User: Which surface of the target, a RidA family protein, does this minibinder cover?

Target sequence: MNIQRFDKTARLSRVVVHGNTAYFSGLTADDRGKDTQGQTAEILAKADAYLKTLGVDRNAVLSATIWLRDIGDFDLMNAAWTAWIDAPPARATVEAVLGLPNIRVEIQFTVAIA

Starting binder: SKLKVTIKKNGIFLKSFTNDKKTAYVSFDGTDDKDPNKTYIYLATLKKKDDGTWKLVELDRYGKNGLEKLDDEPEVDVEELLR

Backbone model:
Amino acid sequence: MNIQRFDKTARLSRVVVHGNTAYFSGLTADDRGKDTQGQTAEILAKADAYLKTLGVDRNAVLSATIWLRDIGDFDLMNAAWTAWIDAPPARATVEAVLGLPNIRVEIQFTVAIA
Amino acid sequence: SKLKVTIKKNGIFLKSFTNDKKTAYVSFDGTDDKDPNKTYIYLATLKKKDDGTWKLVELDRYGKNGLEKLDDEPEVDVEELLR
Repeated sequence: MNIQRFDKTARLSRVVVHGNTAYFSGLTADDRGKDTQGQTAEILAKADAYLKTLGVDRNAVLSATIWLRDIGDFDLMNAAWTAWIDAPPARATVEAVLGLPNIRVEIQFTVAIA
Repeated sequence: SKLKVTIKKNGIFLKSFTNDKKTAYVSFDGTDDKDPNKTYIYLATLKKKDDGTWKLVELDRYGKNGLEKLDDEPEVDVEELLR
């Protein structure tokens, strides 16, 4: 069993690799004073850094689950998403309260690796 | 010409290192001289030199229409990025 873990904490790993697949933890923005579009853009920049570390790019994203605090922000999220995406992954978007105040969006990716 | 990019106070939100610790990818909020009134998100690629110091290899800026290539030679405080 060959499992690699990156950026471990006591409670989770930010990225877990098994076989040809990387599993990301849910990503959120640090600057929660931004609106949903700004928080989404920050998440996608974090994702790009991890993707580069894994030796792949955004075209390797297999799936994305997007949680929005307010589904009415769907278009704001998509403005950042469509500016970023190249080959669209399997995607789901749903409304959720989310874990901390002022988190307006959280995204969890799965990613193909060599 | 050179383009000075200033890191926003507390603006660094991810540092990711390759397993060999010779390459780092850093995402951060900042401003640059061409548009000093607007905050942008940047992604820096840093490589470790033989003397143990780090140099900037690439700096990308995210815009309203996605990733924008910088036409000028970008400069940013590499030591601050890796604090």

Advisor: It lies mainly along the target helix running from A41 to T53, and reaches the nearby loop carrying D30, D31 and K34. The binder meets this surface with several strands and a loop. All structures and binding effects here are computed predictions, not measurements.

User: What does Y25->V do in the binder's second strand?

Advisor: This variant is predicted to bind much more tightly and becomes the incumbent. Valine meets the same target residues as tyrosine, A49, K52 and T53, while binder S16 and T18 gain packing against target T53. A compact side chain suited to strands may let the surfaces settle closer together.

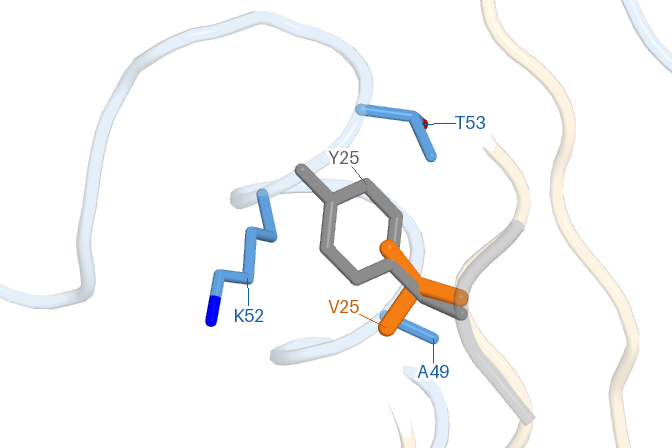
Y25->V beside target A49, K52 and T53, with the old side chain gray, the new one orange and target residues blue. Dashes in these pictures mark polar contacts in a single prediction; a bond that most other predictions lack is treated as absent in the text.

User: And S16->R, in the binder's loop?

Advisor: By the model, binding becomes far less likely. Serine sits against target A49, Y50 and T53 and hydrogen-bonds to T53. The variant cannot be placed reliably, perhaps because arginine is too long for that space.

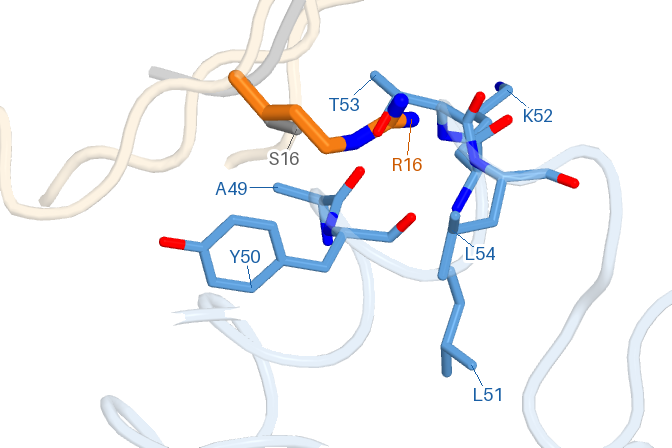
S16->R overlaid on the incumbent's pose, near target A49, Y50 and T53.

User: What about F13->M/L14->P in the same loop?

Advisor: The pair is predicted to be strongly deleterious. Binder F13 contacts target D30, E42, A45 and K46, and binder L14 covers K46, A49 and Y50. No dependable complex emerges. Losing the ring or constraining the backbone with proline could each be responsible.

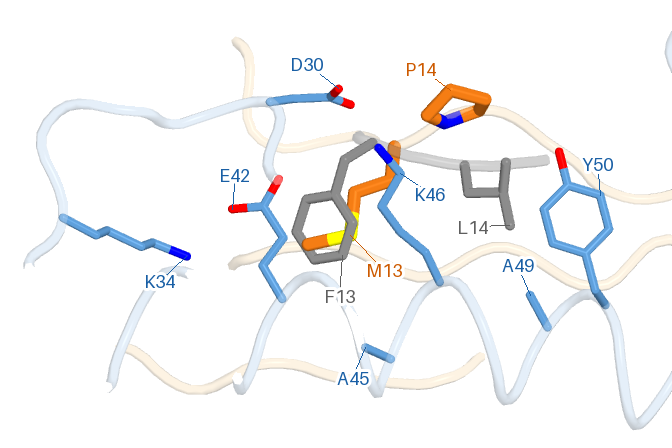
F13->M/L14->P with target E42, K46, A49 and Y50.

User: How does F13->V/D29->E compare with the incumbent?

Advisor: It is predicted to bind much more weakly. Valine keeps target E42 and K46 but loses D30 and A45. In the second strand, glutamate preserves aspartate's salt bridge to target K34 and remains near the like-charged D31. Reduced packing at binder position 13 is a plausible cause, though neither mutation is isolated.

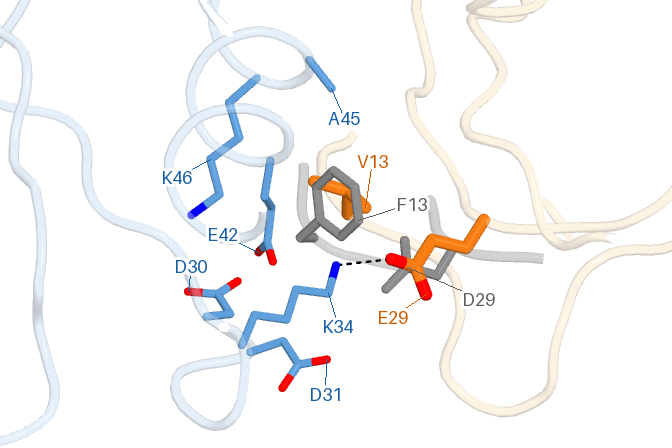
F13->V/D29->E with target D30, D31, K34, E42, A45 and K46.

User: What happens with V25->S?

Advisor: The model makes this variant far less likely to bind, and its position on the target is uncertain. Small, polar serine probably cannot replace valine's nonpolar contact with target A49, K52 and T53.

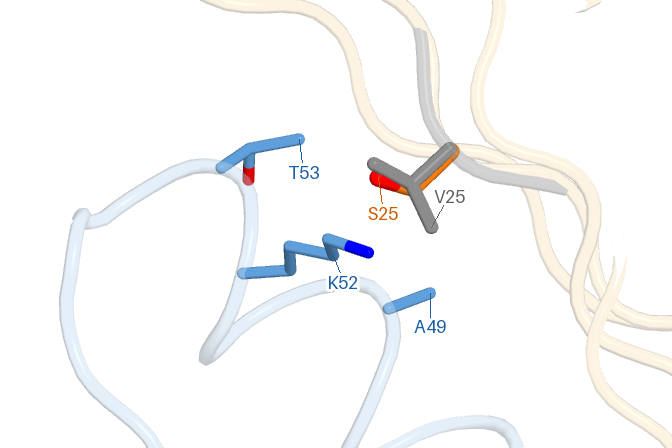
V25->S overlaid on the incumbent's pose, beside target A49, K52 and T53.

User: And the loop mutations F13->Y/F17->L?

Advisor: Predicted binding is much weaker, with no reliable pose. Binder F17 only grazes target T53, whereas F13 is well engaged around E42 and K46. The added hydroxyl may fit poorly, or F17 may support the binder's own loop.

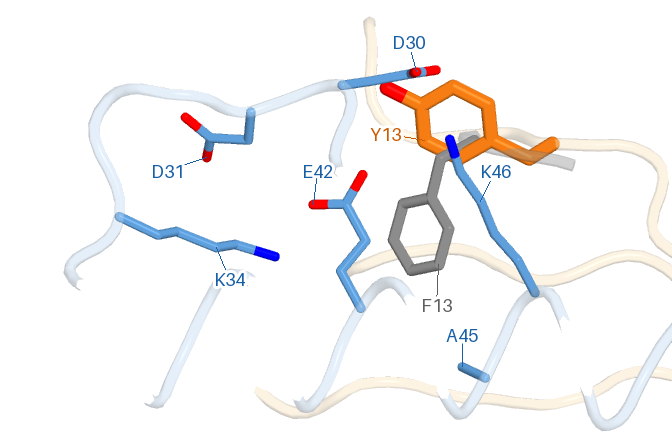
F13->Y overlaid on the incumbent's pose, near target D30, E42, A45 and K46.

User: What does L67->A do in the fifth strand?

Advisor: It is predicted to be deleterious. Both side chains only brush target R58, and the variant even adds a salt bridge from binder D60 to target K52 and a backbone hydrogen bond from binder G66 to target A83. The contacts do not explain the loss.

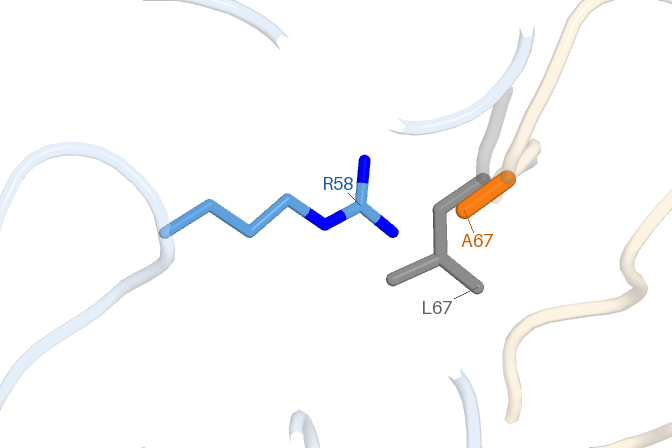
L67->A beside target R58.

User: And E58->R, in the fourth strand?

Advisor: Binding is far less likely, by the model. Glutamate forms a salt bridge with target K52. The variant has no trustworthy placement, but reversing the charge would be expected to turn that attraction into repulsion.

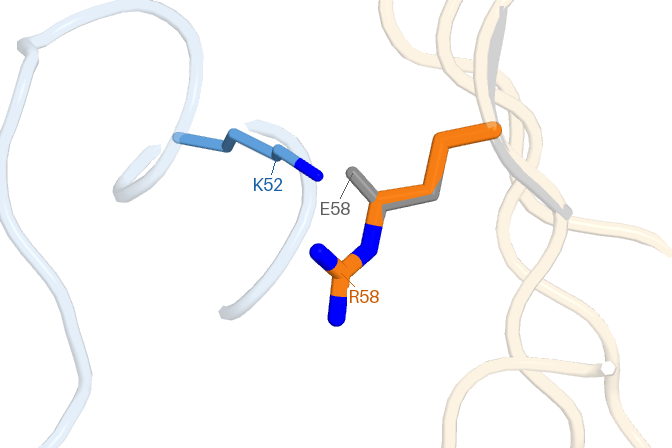
E58->R overlaid on the incumbent's pose, beside target K52.

User: How does S16->Q/F17->E fare?

Advisor: It is predicted to bind much more weakly, and no clear binding mode appears. Glutamine may crowd the spot where serine meets target A49, Y50 and T53. Replacing binder F17, at the fringe of target T53, with a charged residue could also contribute.

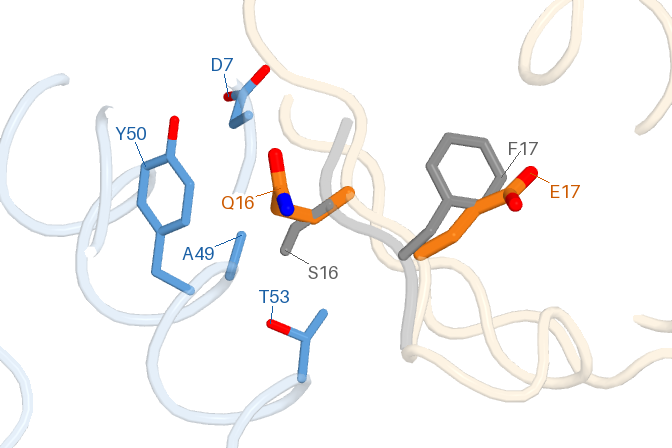
S16->Q/F17->E with target D7, A49, Y50 and T53.

User: What about D29->Y?

Advisor: The prediction is weaker binding. Tyrosine rests against target K34 and E42, hydrogen-bonds to E42 and removes a negative charge near D31 and E42. However, the salt bridge to K34 disappears, which may cost more than these changes return.

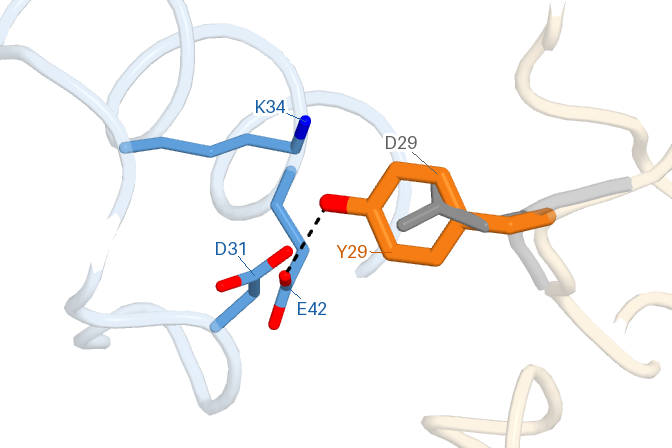
D29->Y with target D31, K34 and E42.

User: And Y62->W, in the fourth strand?

Advisor: This mutation is predicted to be strongly deleterious. Tyrosine lies against target A45 and hydrogen-bonds to D48. Tryptophan is bulkier and lacks the hydroxyl, and either difference could explain why the model finds no convincing arrangement.

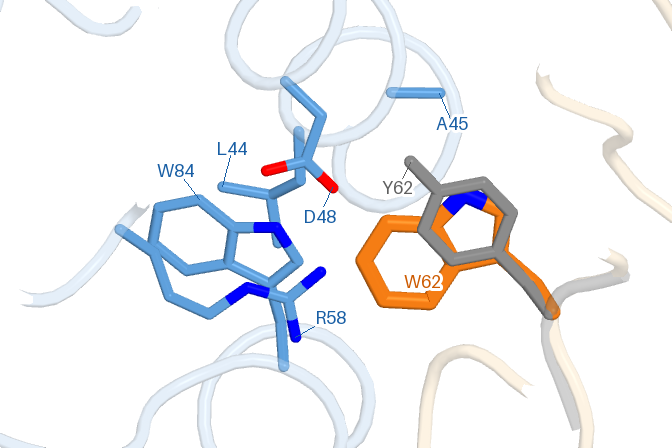
Y62->W overlaid on the incumbent's pose, near target L44, A45, D48, R58 and W84.

User: What comes of I12->N/L43->V, in the loop and third strand?

Advisor: The variant is expected to bind much more weakly. Asparagine turns a marginal contact with target D30 into a hydrogen bond and reaches K46, while valine keeps target A49 and trades D48 for K52. The whole pose shifts, however: binder F13 loses target E42 and K46, and binder L14 leaves K46 for target F6, V15 and T53. That displacement may outweigh the new bond.

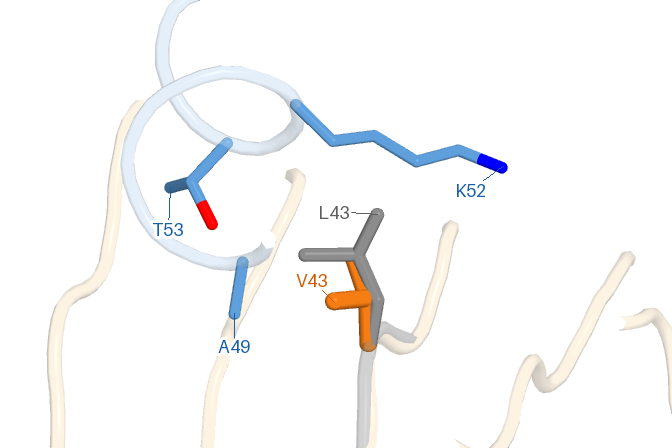
L43->V near target A49, K52 and T53, with the incumbent overlaid on the variant's pose.

User: And T18->H/V25->N?

Advisor: By the model, this pair is far less likely to bind, and its pose is unresolved. Binder T18, in the loop, and V25 both touch target T53. Histidine adds bulk there, while asparagine brings a polar amide toward target A49, so either might spoil the fit.

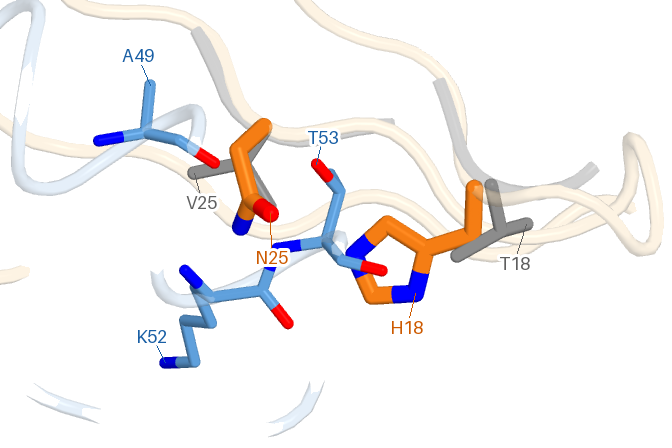
T18->H/V25->N overlaid on the incumbent's pose, beside target A49, K52 and T53.

User: How about V25->L/L67->M?

Advisor: Much weaker binding is predicted, without a dependable structure. Leucine is nonpolar but longer than valine and branched differently, so it may sit poorly against target A49, K52 and T53. The methionine, replacing a glancing contact with target R58, may share responsibility.

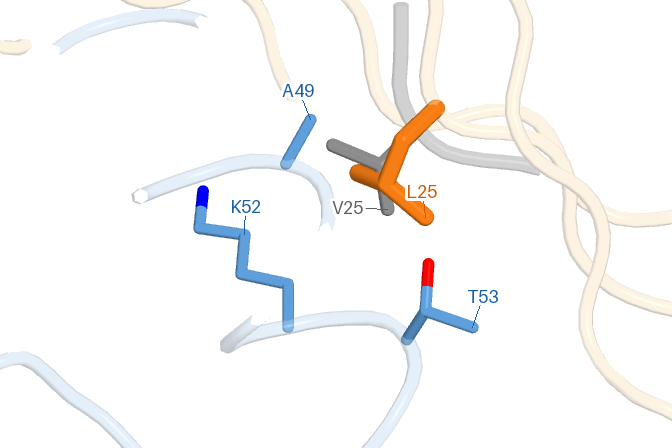
V25->L beside target A49, K52 and T53.

User: What does S16->A/S27->P do?

Advisor: It is predicted to bind more tightly and becomes the incumbent, retaining V25. Alanine gives up serine's contact and hydrogen bond with target T53 but stays against A49 and Y50. In the second strand, proline keeps serine's contact with target A45 and adds A49. Compact nonpolar residues plausibly suit these target alanines, though neither mutation can be credited alone.

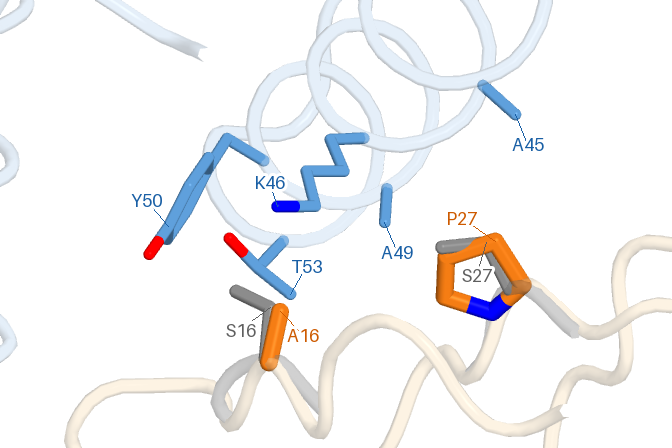
S16->A/S27->P with target A45, A49, Y50 and T53.

User: And L14->I/L67->Q?

Advisor: The pair is predicted to be neutral, so the incumbent stays. Isoleucine covers target K46 and Y50 just as leucine does. Glutamine replaces light contact with target D48 and R58 with a hydrogen bond to R58. Both effects may be small, or they may cancel.

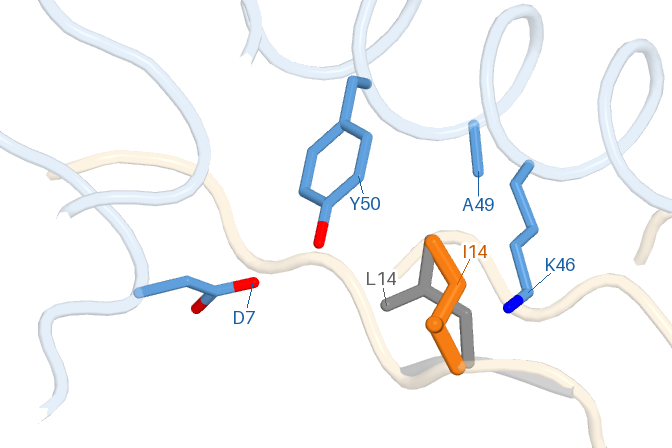
L14->I with target D7, K46, A49 and Y50.

User: What about K8->N/I41->V?

Advisor: This variant is predicted to bind more weakly. In the third strand, the shorter valine loses isoleucine's packing against target A41 and only skims A45. In the loop, asparagine loses lysine's faint contact with target D31. Lost packing or lost charge attraction could account for the result.

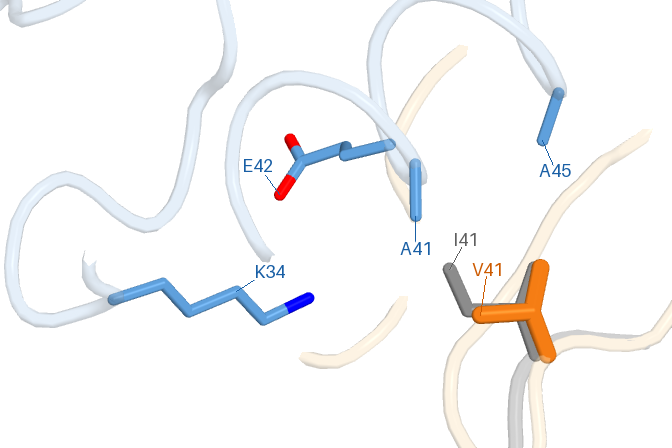
I41->V with target K34, A41, E42 and A45.

User: Which design ranks highest overall?

Advisor: The one carrying S16->A/Y25->V/S27->P. It has a confidently modelled interface and is predicted to bind much more tightly than the start.

Its sequence: SKLKVTIKKNGIFLKAFTNDKKTAVVPFDGTDDKDPNKTYIYLATLKKKDDGTWKLVELDRYGKNGLEKLDDEPEVDVEELLR

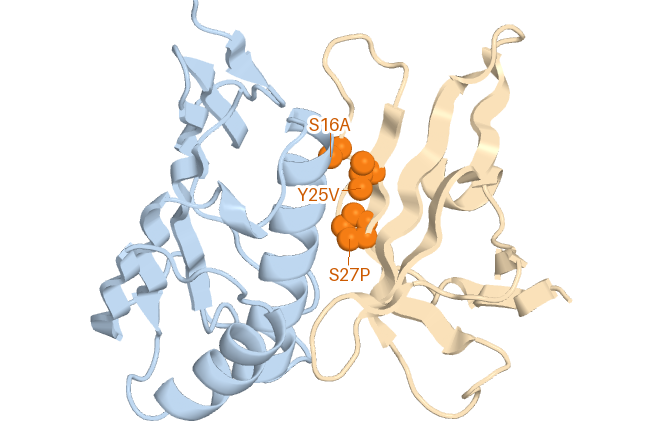
The final complex, with the target pale blue, the binder pale orange and the side chains from S16->A/Y25->V/S27->P as orange spheres.

User: What does this target want from a binder?

Advisor: The predictions favor compact nonpolar side chains over the target helix around A45 and A49. Valine at binder position 25 has the clearest support, with A16 and P27 supported as a pair. Larger nonpolar binder residues surround them: F13 against target E42 and K46, leucine or perhaps isoleucine at 14 against K46 and Y50, I41 against A41, and L43 against A49.

Polar partners complete the modelled interface: binder E58 and D29 form salt bridges with target K52 and K34 respectively, and binder Y62 hydrogen-bonds to target D48.

On the binder, single mutations argue against arginine at 16 or 58, tyrosine or serine at 25, tyrosine at 29, tryptophan at 62 and alanine at 67. Replacing F13 or shortening I41 or L43 also looks unfavorable, though those predictions come only from paired mutations.